# Fitting a minibinder to a Streptomyces peptidase inhibitor

The starting design is a 64-residue minibinder modelled against a Streptomyces peptidase inhibitor.

Target: MRKRTIGTLVTTIAAGAALITPMAPASADDSASVRAGTVNGCKRGYVCVWTTKSWEHGNPPSLKFYRYGVHKLSGQHGERVIYNNQTGGATAQTCRTYSGTNCSSKLKPGKSWYFNISPINSIRLNQG

Starting binder: MKFENDKYEIEVEEVKDFNGEIKYAFDLKIKGKQGGDFESPDPFDSAEDAFKYAEKVARDLIGQ

The binder's fourth strand pairs with the target through backbone hydrogen bonds from D37 and E39 to target S112. Between them, binder F38 lies against target W55, V81, S112, W113 and Y114. The binder's helix brings V57, D60 and L61 to target Y114, while its I30, K33 and L61 meet target W55.

All structures and binding effects here are computed predictions, not laboratory measurements. Every replacement is in the binder, and each mutant is made from the running best, initially the starting design.

## Mutant 1

Problem: K16F changes a strand residue with no stable target contact, and S40M a loop residue grazing target W113. What happens?

Solution: The mutant scores far below the running best and has no reliable docked position. The contacts cannot show which replacement is responsible.

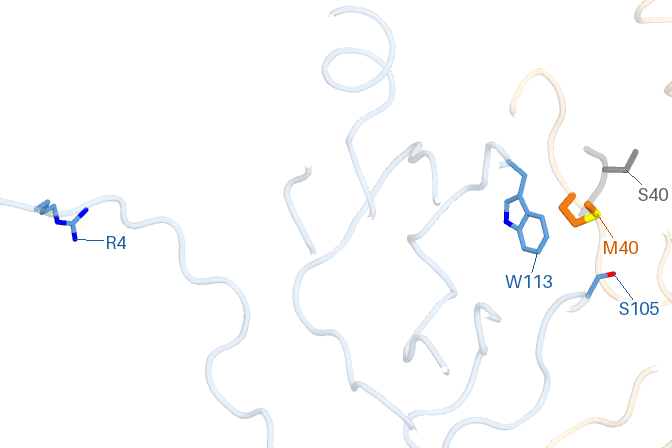
S40M near target S105 and W113, with the old side chain gray, the new one orange and target residues blue. Throughout, dashed lines are the polar contacts of just the one model drawn; a bond that most other predictions lack is treated as absent in the text.

## Mutant 2

Problem: Loop residue K33 touches target W55 and hydrogen-bonds to the target's E56 backbone; G35 bonds through its backbone to target S112. How do K33Y and G35W fare?

Solution: The modelled interface deteriorates. Y33 contacts target W55 and E56, and W35 spreads over target V39, N40, W55 and Y83, but binder G63 loses its bond to target E56. Two large rings may disturb the fit despite adding contacts.

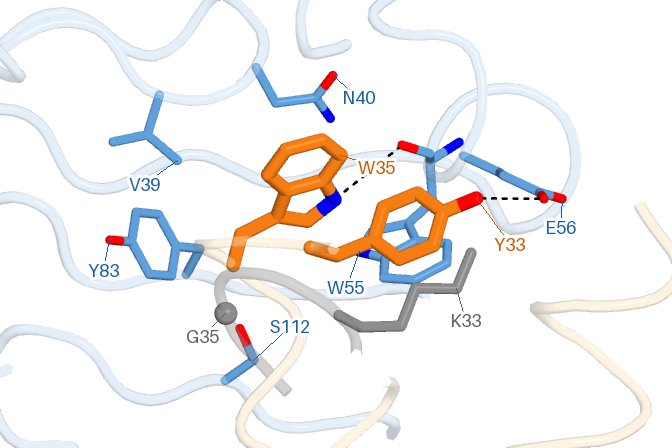
G35W and K33Y among target V39, N40, W55, E56, Y83 and S112.

## Mutant 3

Problem: D27W replaces a strand residue grazing target K111, and K33I replaces the lysine beside target W55 and E56. What is the effect?

Solution: This pair scores below the running best. W27 still only grazes target K111. I33 stays against target W55 but cannot hydrogen-bond through its side chain, and the lost link to target E56 may be the cost.

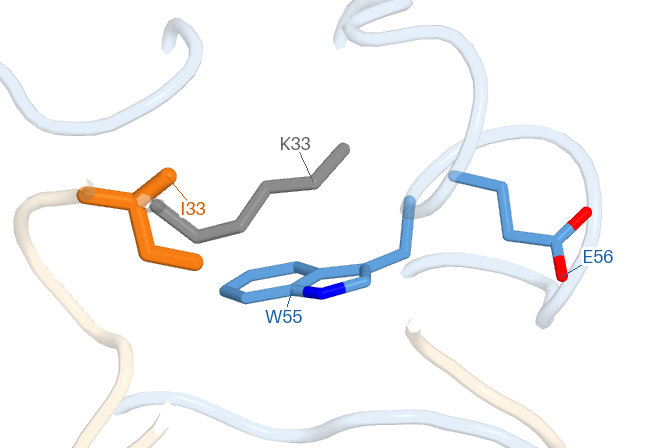
K33I beside target W55 and E56.

## Mutant 4

Problem: E14D and V15I alter second-strand residues with no lasting target contact. How does the mutant compare?

Solution: It scores about level, so the running best stays. Neither new residue engages the target, and both preserve the old chemistry.

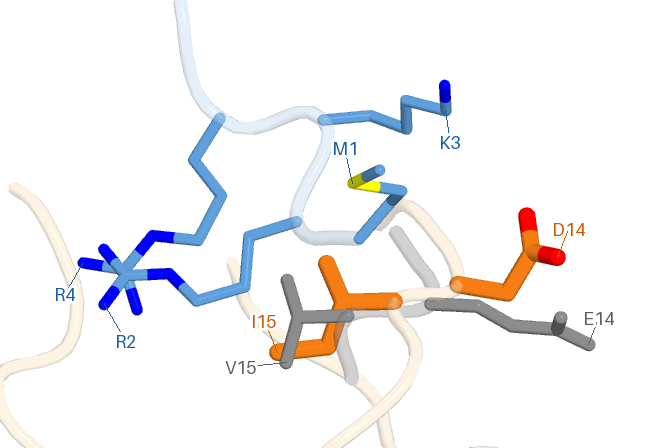
V15I and E14D with target M1, R2, K3 and R4.

## Mutant 5

Problem: Loop residue Q34 brushes target T38, V39, N40 and W55, while D37 pairs with target S112. What do Q34M and D37K do?

Solution: The modelled interface holds about steady, and neither replacement is kept. M34 brushes target V39 and W55, and binder G35 loses its bond to target S112. K37 maintains the strand pairing, probably because a backbone bond can survive a reversal of side-chain charge.

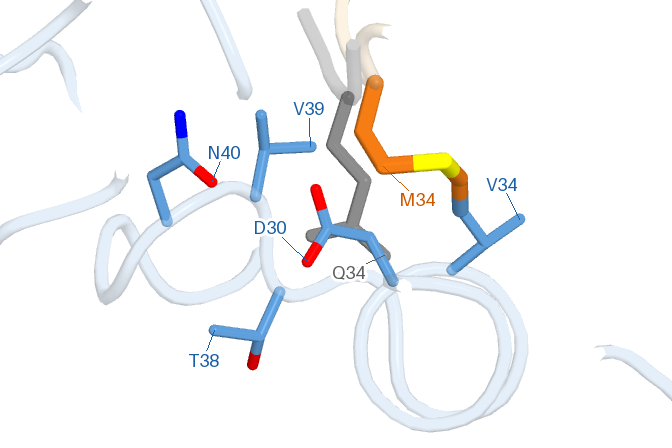
Q34M near target T38, V39 and N40.

## Mutant 6

Problem: G35T changes the glycine bonded to target S112, and V57E a helix residue resting on target Y114. What follows?

Solution: The mutant falls far below the running best, with no dependable pose. Branched threonine may strain the loop, or glutamate may put a charge where a nonpolar surface is needed.

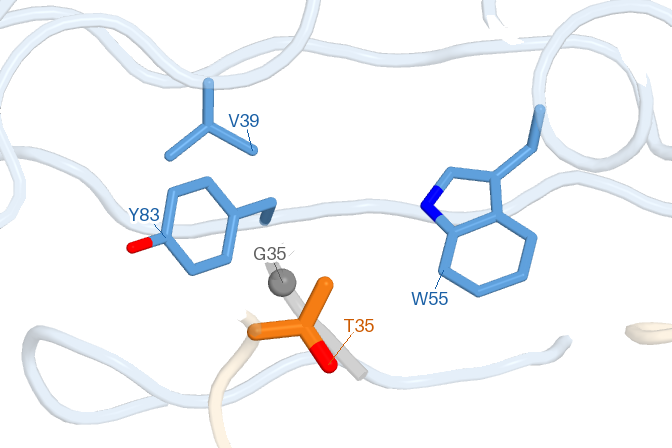
G35T, laid onto the earlier design's pose, near target V39, W55 and Y83.

## Mutant 7

Problem: Strand residue A25 has no regular target contact, whereas helix residue L61 touches target W55, V81 and Y114. How do A25V and L61E perform?

Solution: The modelled interface deteriorates sharply, leaving the binder's placement uncertain. Burying glutamate against that hydrophobic patch is a likely cause, though A25V could also disturb the fold.

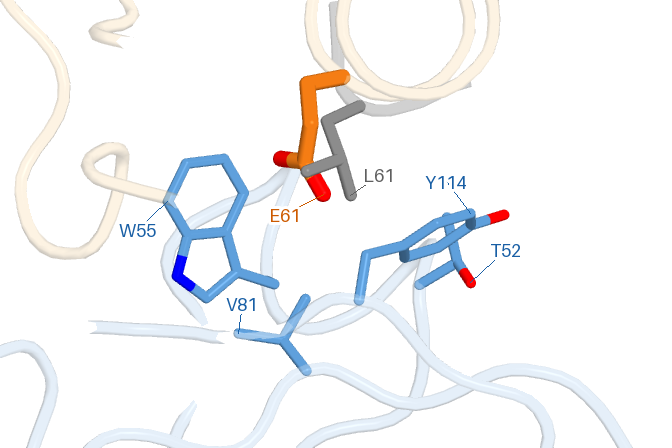
L61E, laid onto the earlier design's pose, near target T52, W55, V81 and Y114.

## Mutant 8

Problem: F38T replaces the ring lying among target W55, V81, S112, W113 and Y114, and I62L a helix residue skimming target E56. Where does the mutant score?

Solution: It scores far below the running best and cannot be placed confidently. Threonine probably leaves much of the ring's space unfilled, although I62L is not tested separately.

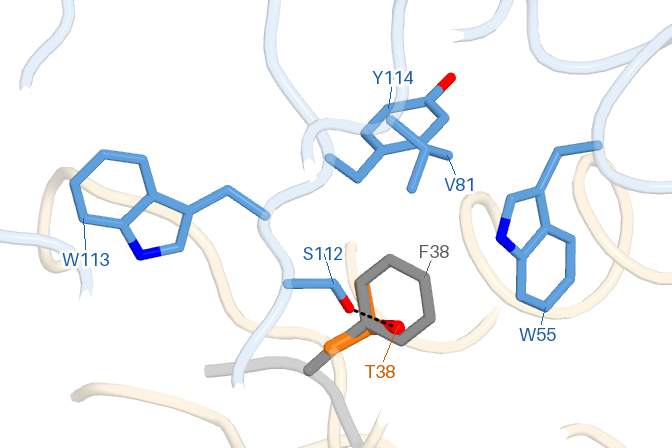
F38T among target W55, V81, S112, W113 and Y114.

## Mutant 9

Problem: G35A changes the glycine bonded to target S112, and P43I a loop residue without steady target contact. What results?

Solution: The modelled interface improves, and both replacements enter the running best. A35 keeps its bond, adds a backbone bond to target W55 and touches target Y83; I43 makes no stable contact. Binder K33 now rests on target E56, and binder Q34 on target V39 and N40, although the binder's L61 leaves target V81 and its G63 releases target E56. A methyl group may settle the loop, but P43I could contribute indirectly.

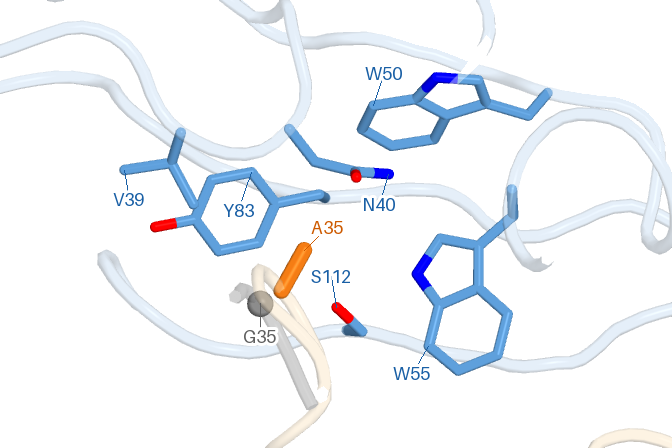
G35A near target V39, N40, W55, Y83 and S112.

## Mutant 10

Problem: A35 contacts target W55, Y83 and S112. Strand residue E39 now touches target L107 and K111 and bonds to the backbones of target K108 and S112. What do A35W and E39Q bring?

Solution: The mutant scores far below the running best. Q39 preserves its contacts, though without a negative charge near the target's lysines. W35 lies on target V39, W55 and Y83 but loses both backbone bonds, and binder K33 loses its bonds to target W55 and E56. As in mutant 2, tryptophan may displace the loop.

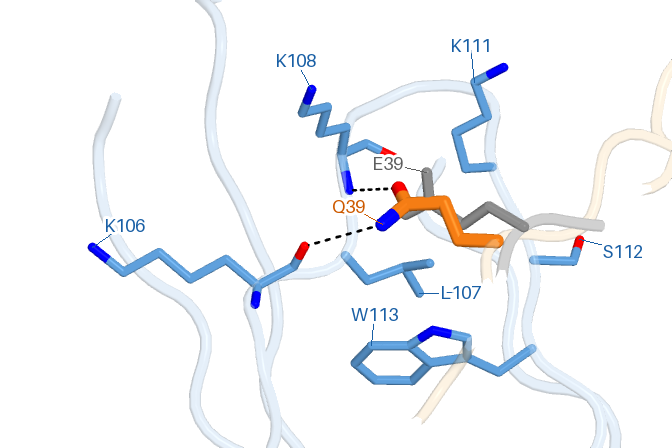
E39Q near target L107, K108, K111 and S112.

## Mutant 11

Problem: Strand residue F26 has no persistent target contact. Loop residue P41 touches target W113 and bonds through its backbone to target S105. How do F26Y and P41H compare?

Solution: Together they score above the running best and are carried forward. Y26 only grazes target Y114. H41 gives up target S105 but hydrogen-bonds to target T94 and nestles against target S104, W113 and F115. Binder S40 gains a backbone bond to target W113 and binder G63 regains target E56, while the binder's Q34 leaves target N40 and its A35 loses the bond to target W55. Histidine's polar ring plausibly suits this partly aromatic, partly polar site, though F26Y may help too.

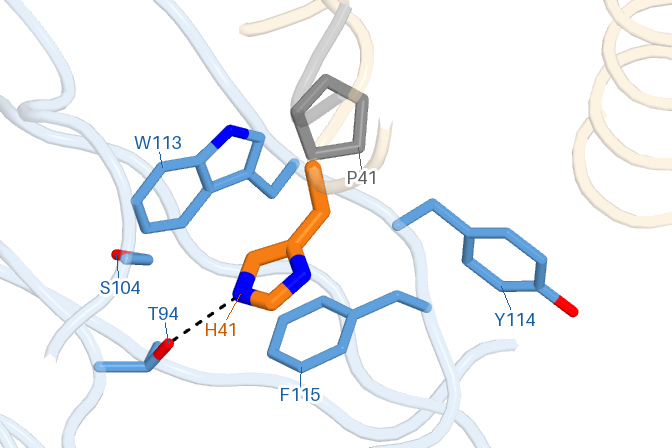
P41H among target T94, S104, W113, Y114 and F115.

## Mutant 12

Problem: K29I changes a strand residue with no stable target contact, and Q34A the glutamine resting on target V39. What is the outcome?

Solution: The modelled interface deteriorates. I29 does not engage the target, and A34 merely brushes target W55. Losing the contact with target V39 may matter, even though binder D37 gains a salt bridge to target K111.

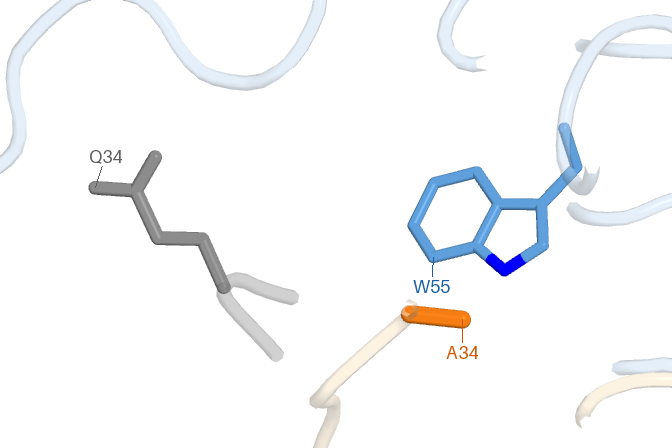
Q34A near target W55, with the old binder laid onto the new pose.

## Mutant 13

Problem: Neither strand residue K16 nor helix residue F51 consistently touches the target. How do K16R and F51L score?

Solution: They are roughly level with the running best and are not retained. Both stay off the interface, and keeping their charged and hydrophobic characters probably limits the effect.

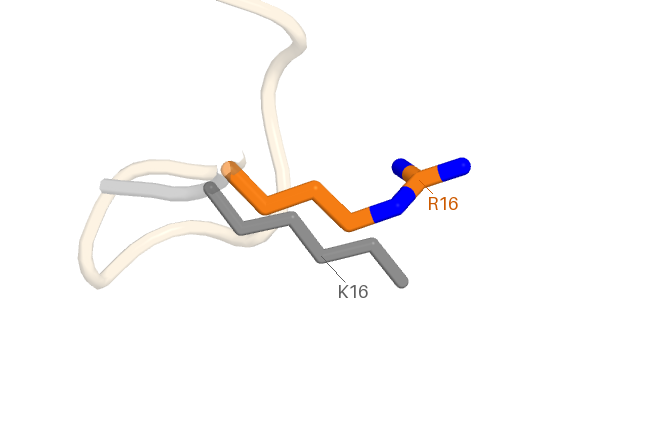
K16R, with no target residue close enough to be drawn.

## Mutant 14

Problem: A35 contacts target Y83 and S112, and H41 contacts target T94, S104, W113 and F115. What happens with A35G and H41K?

Solution: The modelled interface rates about the same, so the running best stands. G35 keeps only the bond to target S112, and the binder's Q34 and E39 leave target V39 and L107, respectively. K41 still bonds to target T94 and lies along target W113 and F115. Lysine apparently can fill histidine's role, and alanine at 35 seems dispensable in this pairing.

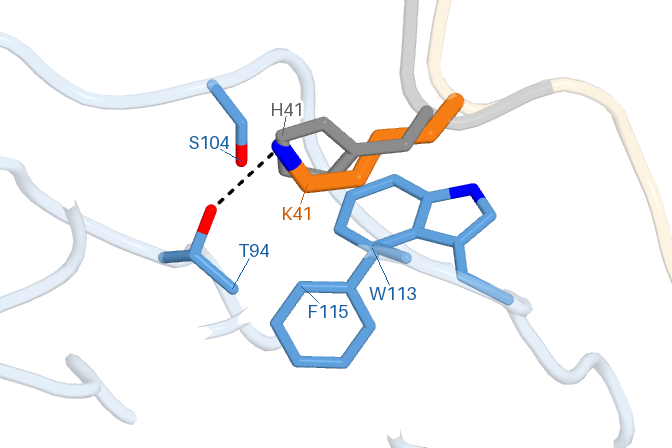
H41K among target T94, S104, W113 and F115.

## Mutant 15

Problem: K33 rests on target W55 and E56 and bonds to both backbones; S40 bonds through its backbone to target W113. What do K33G and S40M do?

Solution: This mutant lands far below the running best. M40 keeps its bond, but G33 has no steady target contact. Removing lysine's long chain and amino group is a likely cause, although S40M, also present in mutant 1, remains suspect.

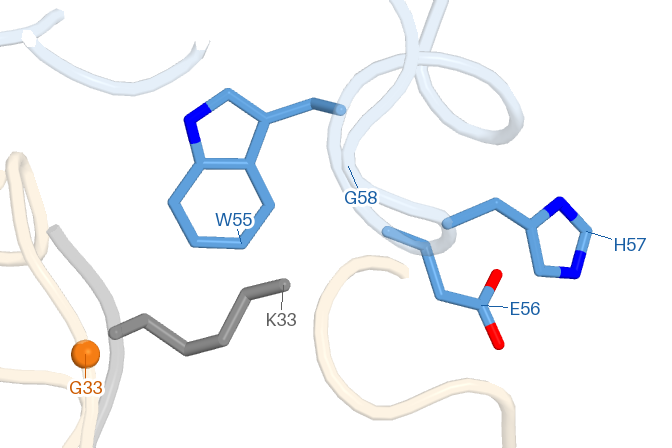
K33G near target W55, E56, H57 and G58.

## Mutant 16

Problem: L61 sits against target W55 and Y114, and I62 skims target E56. How do L61F and I62N fare?

Solution: The modelled interface deteriorates greatly. F61 additionally reaches target T52, E56 and V81, while N62 loses contact. The binder's I30 leaves target W55, its D60 stops packing against target Y114, and its G63 releases target E56. The larger ring may shift the helix, or asparagine may weaken its anchoring in the binder.

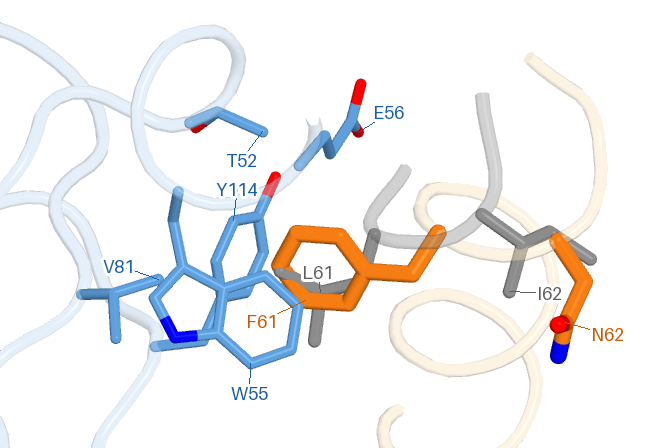
L61F and I62N near target T52, W55, E56, V81 and Y114.

## Mutant 17

Problem: D37E changes a residue paired with target S112, and V57F the valine against target Y114. Which way does the comparison go?

Solution: The mutant scores far below the running best. E37 keeps the pairing and adds a salt bridge to target K111, F57 still touches target Y114, and binder Q34 gains target W55. However, binder I30 and K33 no longer pack against target W55, and binder K33 loses its bond to target E56. Phenylalanine's bulk may wedge the surfaces apart.

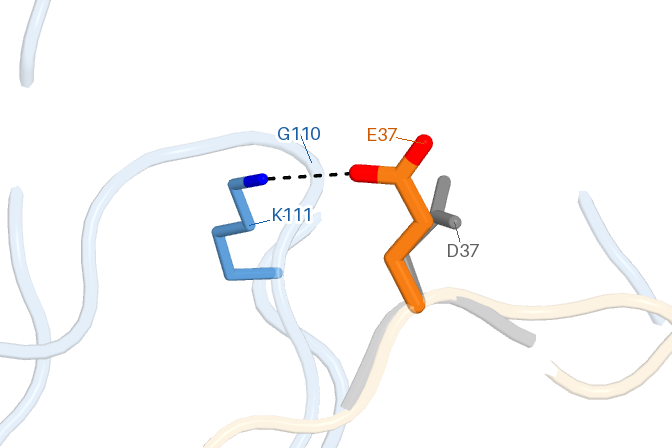
D37E beside target G110 and K111.

## Mutant 18

Problem: L61F is now paired with I62Y, replacing the leucine on target W55 and Y114 and the isoleucine near target E56. What is the result?

Solution: The modelled interface deteriorates severely. F61 touches only target W55, Y62 makes no lasting contact, and binder K33 and G63 both lose bonds to target E56. With mutant 16, this suggests phenylalanine fits poorly at 61, though both mutants also remove I62.

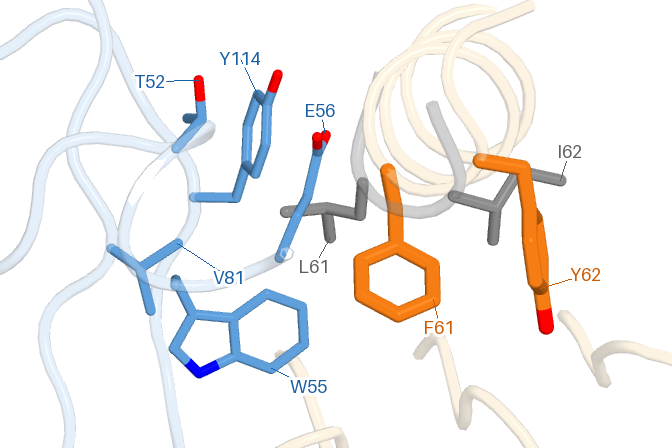
L61F and I62Y with target T52, W55, E56, V81 and Y114.

## The resulting design

Mutant 11 is the overall best, carrying F26Y, G35A, P41H and P43I. It scores far above the start, and its interface is predicted with confidence.

Final binder: MKFENDKYEIEVEEVKDFNGEIKYAYDLKIKGKQAGDFESHDIFDSAEDAFKYAEKVARDLIGQ

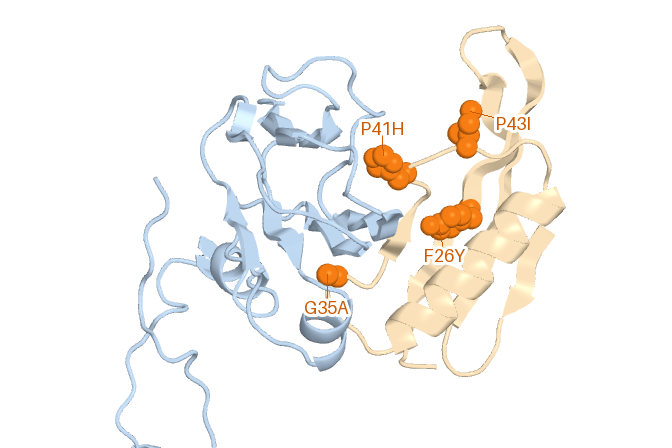
The whole final complex, with the target pale blue, the binder pale orange and side chains that differ from the start as orange spheres.

## What this target wants

Because replacements come in pairs, individual preferences are inferences. The predictions favor a strand paired with target S112 through binder positions 37 and 39, with phenylalanine at 38 filling the space among target W55, V81, W113 and Y114. Compact hydrophobic residues, binder I30, V57 and L61, complete that patch, and binder D60 hydrogen-bonds to target Y114.

Around this core, the predictions favor a binder with lysine at 33 reaching the target's W55 and E56 backbone, a side chain longer than alanine at 34, and alanine or glycine at 35. At binder position 41, histidine or lysine can bond to target T94 while lying against target W113 and F115.

The predictions disfavor designs with glutamate or phenylalanine at binder positions 57 or 61, tryptophan or threonine at 35, methionine at 40, or truncated side chains at 33 or 38. Extra contacts, even a salt bridge to target K111, are not expected to help if the binder loses its fit around target W55 and E56.